Mutating an antibody against an Lrp/AsnC family transcriptional regulator

The target is an Lrp/AsnC family transcriptional regulator: MQSGNDSRMRAFILVHARPGKASGLAEQIRKIRGITAADAVTGDYDIIAVCEVADVKALGDLILDGLHRVEGIDKTSTCIVVG

The starting antibody Fv, numbered sequentially along its heavy (H:) and light (L:) chains: VH: QVQLQQSGPRLVRPSQTLSLTCAISGDSISTQYGSWSWIRQSPSRGLEWLGRTFYFLQWLNYYAVSVKSRITVNPDTSRNQFTLQLNSVTPEDTALYYCARSVVFDRPRPGFDYWGQGTLVTVSS VL: QSALTQPASVSGSPGQSITISCTGTSSDIGGYNFVSWYQQHPDKAPKVLLYDVSKRASGVSSRFSGSKSGNTASLTISGLQAEDQADYHCSSFAEGNRFVFGGGTKLTVL

Predicted complex (target, then binder):
Amino acid sequence: MQSGNDSRMRAFILVHARPGKASGLAEQIRKIRGITAADAVTGDYDIIAVCEVADVKALGDLILDGLHRVEGIDKTSTCIVVG
Amino acid sequence: QVQLQQSGPRLVRPSQTLSLTCAISGDSISTQYGSWSWIRQSPSRGLEWLGRTFYFLQWLNYYAVSVKSRITVNPDTSRNQFTLQLNSVTPEDTALYYCARSVVFDRPRPGFDYWGQGTLVTVSS
Amino acid sequence: QSALTQPASVSGSPGQSITISCTGTSSDIGGYNFVSWYQQHPDKAPKVLLYDVSKRASGVSSRFSGSKSGNTASLTISGLQAEDQADYHCSSFAEGNRFVFGGGTKLTVL
Repeated sequence: MQSGNDSRMRAFILVHARPGKASGLAEQIRKIRGITAADAVTGDYDIIAVCEVADVKALGDLILDGLHRVEGIDKTSTCIVVG
Repeated sequence: QVQLQQSGPRLVRPSQTLSLTCAISGDSISTQYGSWSWIRQSPSRGLEWLGRTFYFLQWLNYYAVSVKSRITVNPDTSRNQFTLQLNSVTPEDTALYYCARSVVFDRPRPGFDYWGQGTLVTVSS
Repeated sequence: QSALTQPASVSGSPGQSITISCTGTSSDIGGYNFVSWYQQHPDKAPKVLLYDVSKRASGVSSRFSGSKSGNTASLTISGLQAEDQADYHCSSFAEGNRFVFGGGTKLTVL
């Protein structure tokens, strides 16, 4: 019996790509466990990803071990859903 | 402007607990994306990262595999400091101990950009 | 032992260039672009020279440069000067949200 869905955290991760590195980045990000969506966007960021994870530590691990492995990411900003 | 000031005993007996403190000035231990590490240095092993604590909605701790069964790094927000506790020490834990700051989640990352002055700890009978 | 492998020592004459290697695995240098290099003079704490593989820390001379290929990172010092004589350490972010260091390299300026 899974109980994780009732207590999961949702977050939006705003991604800046390195110059010339944005192509295909959303597809790579979508492959990361815990990412439920990733889309190239207009504006000040290149990609917005959505994630669902069990808790704060899992979010930190997703960002540090997951996203930081992806070639082409310059920096990220994380917005946690609170309402 | 950021300064890390270390304190703690320099002689510890085998099997006892090594305890060191790193006081922070010019920055807050809870600063956004700040990460607070302990690193040691010996002639035989060079520099060795031991562990860190940082605040991301809650305090998160990460430790080197080699010491994870014996180490604790604790933040003390009221005193703006953090501590190292290394249990069950042996003479192989004799080293020059440093505290250091780094940054997580943000880019660019300047590495360990601020270091304490170092504390030479001898583990001996 | 250290997780990253560096040569124990290197030497060069004033004005020459030298390169110090730092070899790890796909779990550290190969998997992330977070290599840092530190210079350490006797009785001093390490000082960051380079981060993110190739970016120079504030105030660091352009004589210092960095790169990586696969699992190996390199520090190059051009135009060697006597004050460059020091120990040099590499570091990388590693899987499991950890950091690893090399064993260190003693640079002698002849």

All structures and outcomes here are computed predictions, untested by experiment.

Problem: With the starting design as the reference, what does L:Gly31→Asp do in CDR-L1?

Solution: Predicted affinity is much lower. Glycine only grazes target His68 and Arg69, while aspartate forms a salt bridge with Arg69. That contact cannot explain the loss; perhaps the loop needs glycine's backbone freedom.

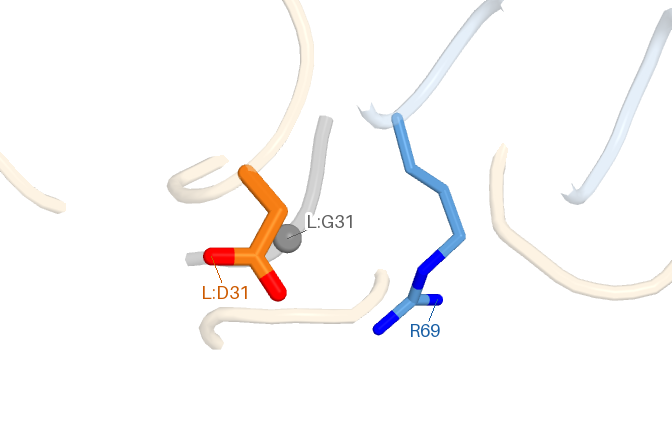
L:Gly31→Asp beside target Arg69, with the old residue gray, the new one orange and the target blue. In every panel, a dashed line is a polar contact in that particular model; a bond that most other predictions lack is treated as absent in the text.

Problem: How does H:Leu57→His/H:Asp106→Glu fare?

Solution: It brings a predicted gain and becomes the reference. In CDR-H2, leucine lies against target Val56 and Ile80; histidine keeps Ile80 and hydrogen-bonds to the Thr78 backbone. In CDR-H3, the longer glutamate reaches target Lys75, where aspartate has no lasting contact. H:Phe105 also gains a backbone hydrogen bond with target Thr76. Either mutation could be responsible.

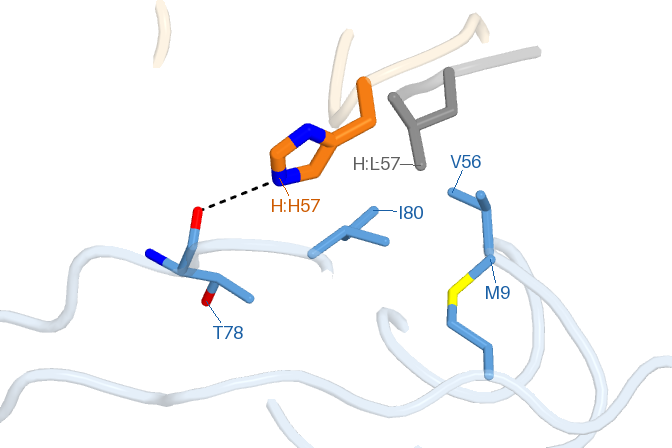
H:Leu57→His near target Val56, Thr78 and Ile80.

Problem: What follows from H:Leu60→Gly/L:Tyr32→Phe?

Solution: A large predicted loss follows, and the antibody cannot be placed reliably. Glycine removes the side chain resting on target Lys57, and phenylalanine lacks the hydroxyl of a tyrosine that hydrogen-bonds to target Asp65. Either removal may matter.

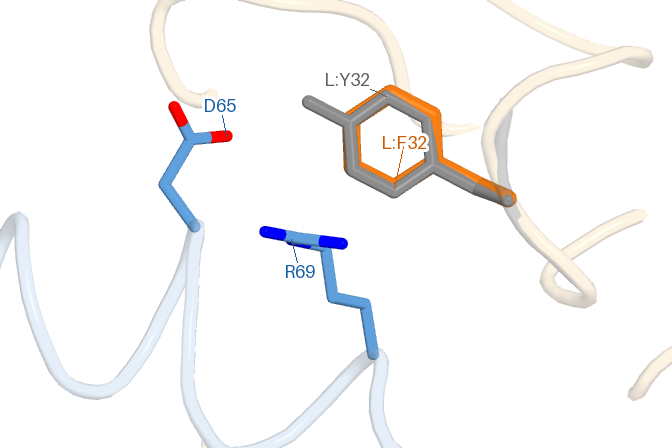
L:Tyr32→Phe laid onto the reference pose, near target Asp65 and Arg69.

Problem: What does H:Phe105→Gly do in CDR-H3?

Solution: Predicted affinity is lower. Phenylalanine covers target Ile63 and Leu64 and pairs with the Thr76 backbone, whereas glycine holds no stable contact. The ring probably anchors the loop on this hydrophobic patch.

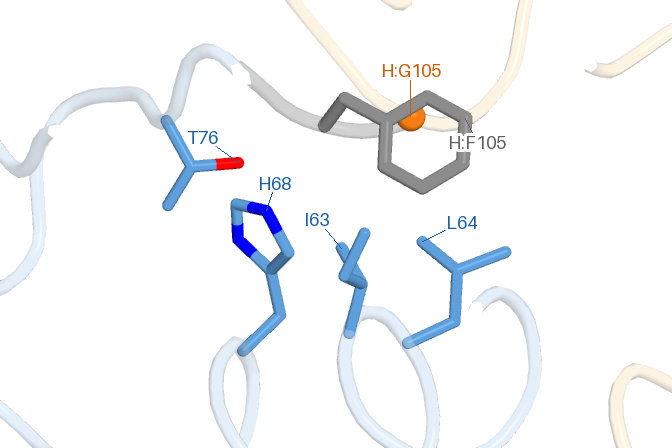
H:Phe105→Gly with target Ile63, Leu64 and Thr76.

Problem: How does L:Asn97→Ser in CDR-L3 compare with the reference?

Solution: The variant shows a predicted loss. Both residues touch target Leu64, but the shorter serine hydrogen-bonds to Asp65 instead of Asp61. Heavy-chain bonds to the target backbone at Ile73, Thr76 and Thr78 also disappear, suggesting a shifted fit.

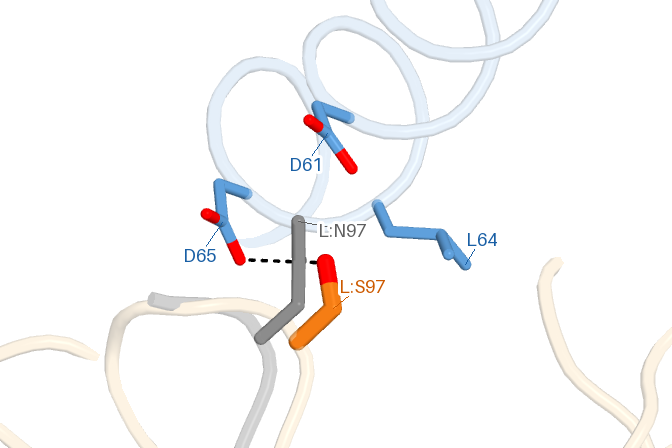
L:Asn97→Ser with target Asp61, Leu64 and Asp65.

Problem: What happens when H:Phe105→Tyr adds a hydroxyl?

Solution: Predicted affinity falls. The ring stays on target Ile63 and Leu64, and hydrogen bonds to Thr76 and Thr78 replace its backbone pairing. H:His57 loses its own bond to target Thr78, so the hydroxyl may disturb an existing polar arrangement.

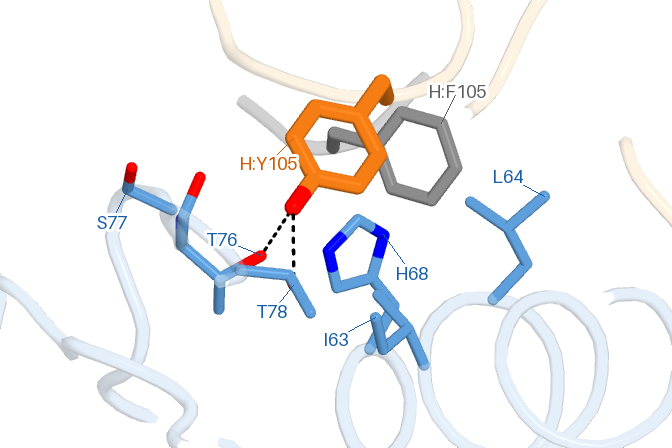
H:Phe105→Tyr among target Ile63, Leu64, Thr76 and Thr78.

Problem: And a positive charge there, H:Phe105→Arg?

Solution: This gives a predicted loss. Arginine finds no steady partner, and H:Arg107 loses its backbone pairing with target Asp74. A charged group is probably ill suited to target Ile63 and Leu64.

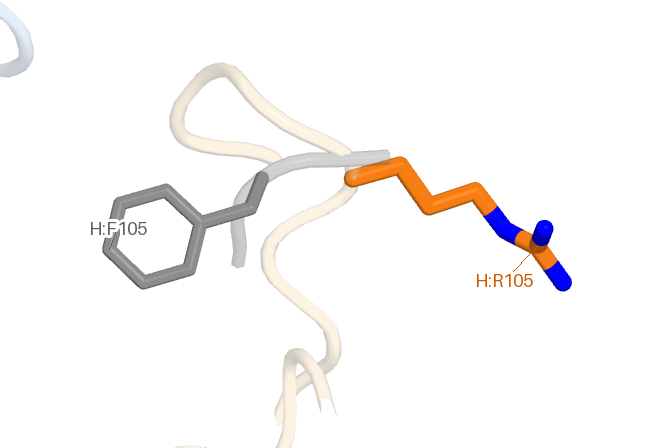
H:Phe105→Arg, with the old binder laid onto the new pose.

Problem: What is the effect of H:Phe56→Ser/L:Phe93→Leu?

Solution: Predicted affinity is far lower, with no trustworthy model of the complex. In the reference, H:Phe56 nestles against target Leu59, Gly60, Ile63 and Thr78, and L:Phe93 meets target Leu64. Lost hydrophobic surface is a likely cause, though neither ring is tested alone.

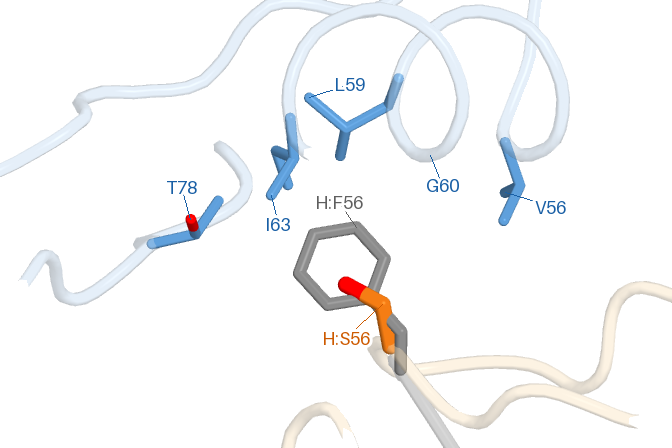
H:Phe56→Ser with target Leu59, Gly60, Ile63 and Thr78.

Problem: How does H:Phe54→Leu in CDR-H2 turn out?

Solution: Predicted affinity is higher, making this variant the reference. Both side chains touch target Leu64. Elsewhere, L:Phe34 moves from target His68 to Arg69, and L:Phe93 gains packing and a backbone hydrogen bond with that arginine, although L:Tyr32 releases target Asp65. The smaller leucine may let the antibody settle differently.

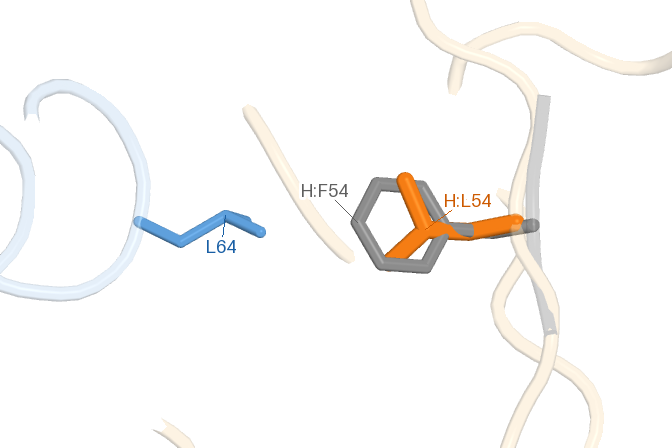
H:Phe54→Leu beside target Leu64.

Problem: What comes of H:Arg109→Lys/L:Glu95→Tyr?

Solution: The result is a predicted loss. Arginine hydrogen-bonds to both the backbone and side chain of target His68; lysine, lacking its forked tip, keeps neither bond. Tyrosine leans on target Asp65, which glutamate only skims. The missing bonds may outweigh that packing, but the two effects are not separated.

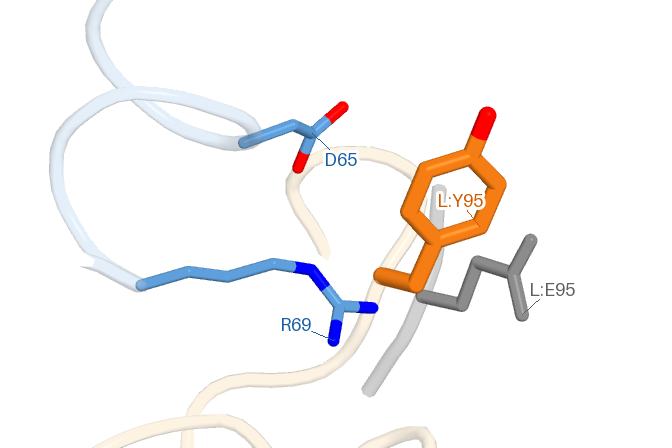
L:Glu95→Tyr near target Asp65 and Arg69.

Problem: Where does H:Leu54→Tyr/L:Asn97→Val lead?

Solution: It leads to much lower predicted affinity. Tyrosine, though larger, hardly reaches target Leu64. Valine sits against target Asp61 and Leu64 and bonds to Asp65 through its backbone, but cannot supply asparagine's hydrogen bond to Asp61. Both mutations could contribute.

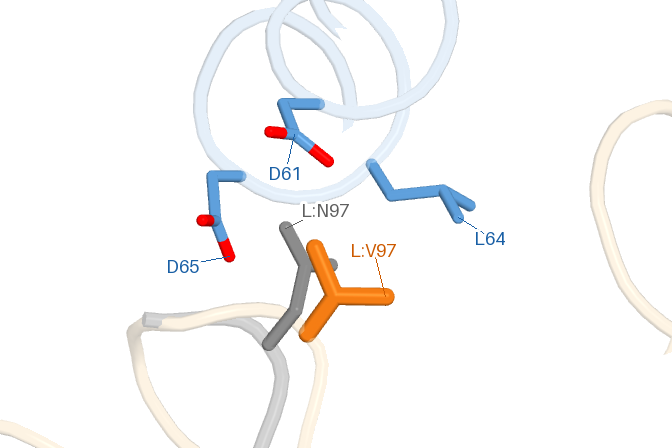
L:Asn97→Val with target Asp61, Leu64 and Asp65.

Problem: What does L:Phe34→Ala/L:Glu95→Arg change?

Solution: It yields a predicted gain and is the new reference. Alanine gives up most of the ring's contact with target Arg69, while arginine, like glutamate, only brushes target Asp65 and Arg69. The contacts do not explain the improvement.

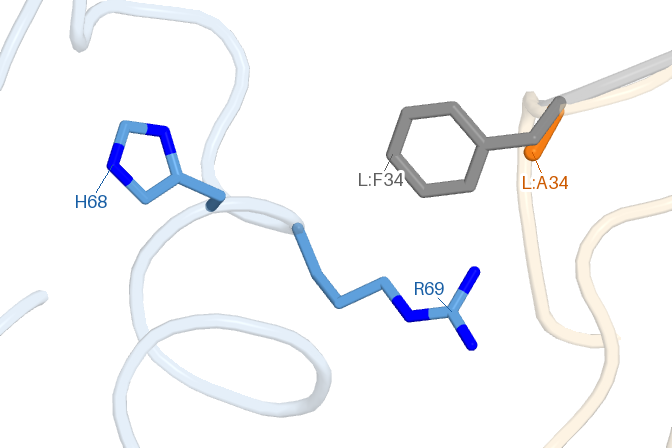
L:Phe34→Ala near target His68 and Arg69.

Problem: How does the design respond to H:His57→Gln/H:Arg109→Thr?

Solution: Predicted affinity drops sharply. Glutamine touches target Val56 and Ile80 but lacks histidine's bond to Thr78, and the short threonine loses target His68. Neighboring CDR-H3 bonds to target Ile73, Lys75 and Thr76 go too, suggesting that the pair loosens this loop.

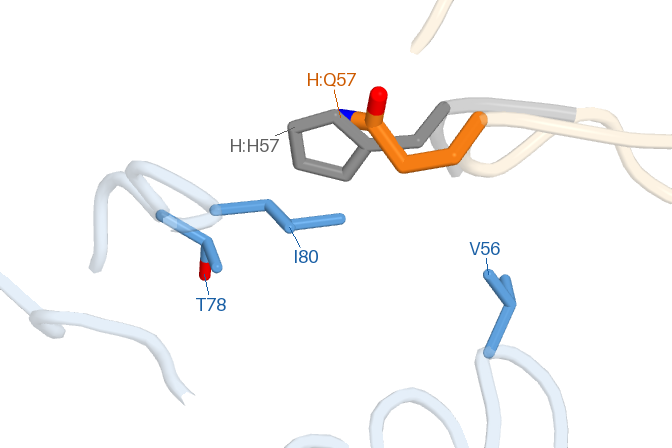
H:His57→Gln with target Val56, Thr78 and Ile80.

Problem: What about exchanging isomers, H:Leu54→Ile?

Solution: The predicted loss is large. Leucine by now only grazes target Leu64, and isoleucine makes no lasting contact. H:Tyr62 and H:Val104 also leave target Leu64, so branching nearer the backbone may displace surrounding residues.

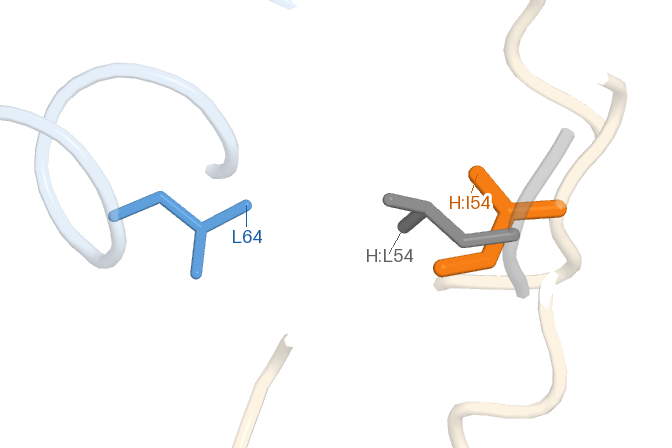
H:Leu54→Ile beside target Leu64.

Problem: What happens when L:Arg95→Glu restores the starting residue?

Solution: Predicted affinity is about the same, and the reference keeps arginine. Either residue scarcely meets target Asp65 and Arg69. Charge seems unimportant here, which points to L:Phe34→Ala as the source of the earlier gain.

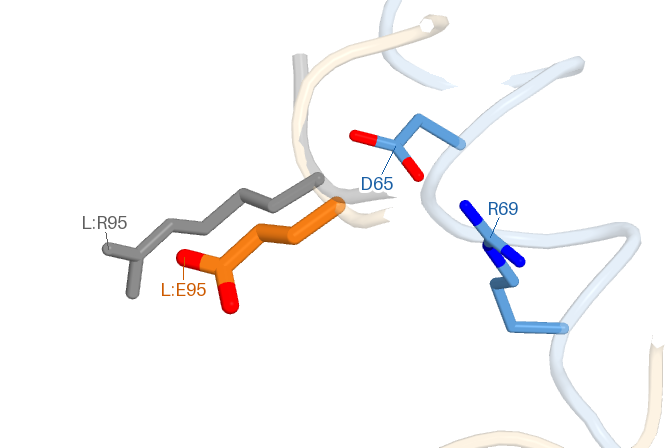
L:Arg95→Glu near target Asp65 and Arg69.

Problem: How does H:His57→Ile/H:Phe105→Ser compare?

Solution: Its predicted affinity is far lower. Isoleucine contacts target Val56 and Ile80, but its side chain cannot hydrogen-bond to Thr78. Serine loses the hold on target Ile63, Leu64 and Thr76. Earlier variants implicate the missing ring, though isoleucine may add to the cost.

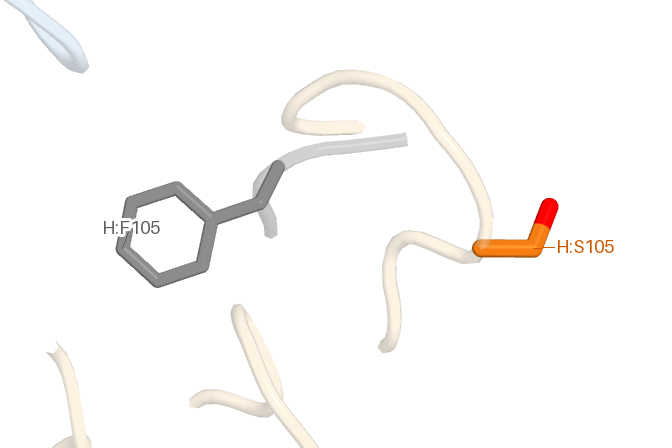
H:Phe105→Ser, with the old binder laid onto the new pose.

Problem: What results from H:Leu60→Ile/L:Asn97→Ile?

Solution: There is a large predicted loss. H:Ile60 still rests on target Lys57, while L:Ile97 presses against target Asp61, Leu64 and Asp65 without the Asp61 hydrogen bond. Covering carboxylates with a nonpolar group is plausibly costly, although neither mutation is isolated.

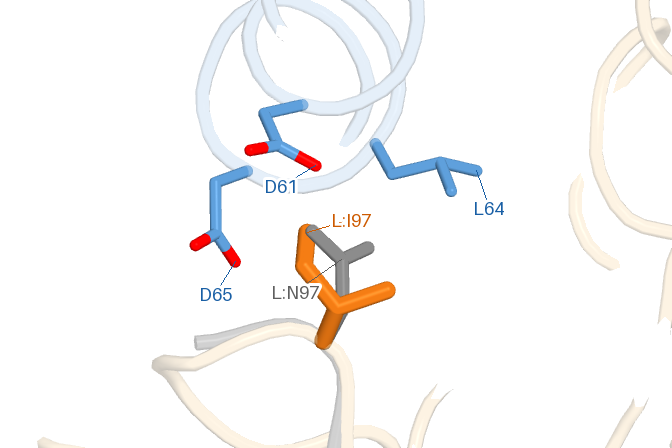
L:Asn97→Ile with target Asp61, Leu64 and Asp65.

The best design carries H:Phe54→Leu/H:Leu57→His/H:Asp106→Glu/L:Phe34→Ala/L:Glu95→Arg. Its predicted affinity is far higher than the starting design's, and its interface is confidently modelled.

Final sequence: VH: QVQLQQSGPRLVRPSQTLSLTCAISGDSISTQYGSWSWIRQSPSRGLEWLGRTLYFHQWLNYYAVSVKSRITVNPDTSRNQFTLQLNSVTPEDTALYYCARSVVFERPRPGFDYWGQGTLVTVSS VL: QSALTQPASVSGSPGQSITISCTGTSSDIGGYNAVSWYQQHPDKAPKVLLYDVSKRASGVSSRFSGSKSGNTASLTISGLQAEDQADYHCSSFARGNRFVFGGGTKLTVL

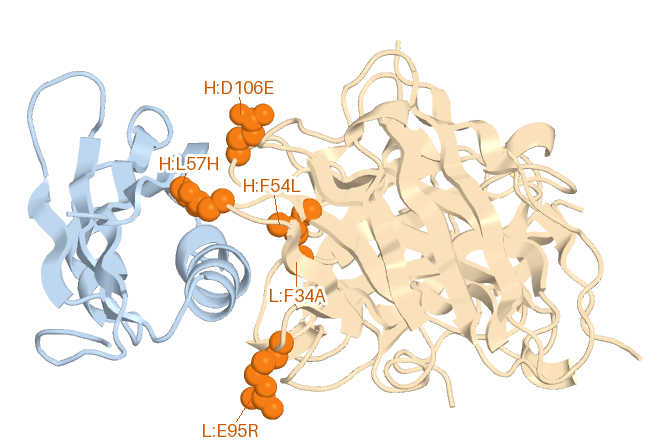
The final complex, with the target pale blue, the binder pale orange and side chains that differ from the start as orange spheres.

The predictions favor a binder that covers the target's helical patch at Leu59, Gly60, Ile63 and Leu64 with nonpolar rings, here H:Phe56 and H:Phe105. Around it they favor well-placed polar groups: H:His57 for the backbone of target Thr78, H:Glu106 for target Lys75, H:Arg109 for target His68 and L:Asn97 for target Asp61. Several of these preferences rest only on paired mutations.

At the edges, the predictions prefer leucine at H:54, glycine at L:31 and a small residue at L:34, and accept either charge at L:95. They disfavor glycine, tyrosine or arginine at H:105, isoleucine at H:54, and shorter or nonpolar replacements for L:Asn97, even when the replacement makes new contacts.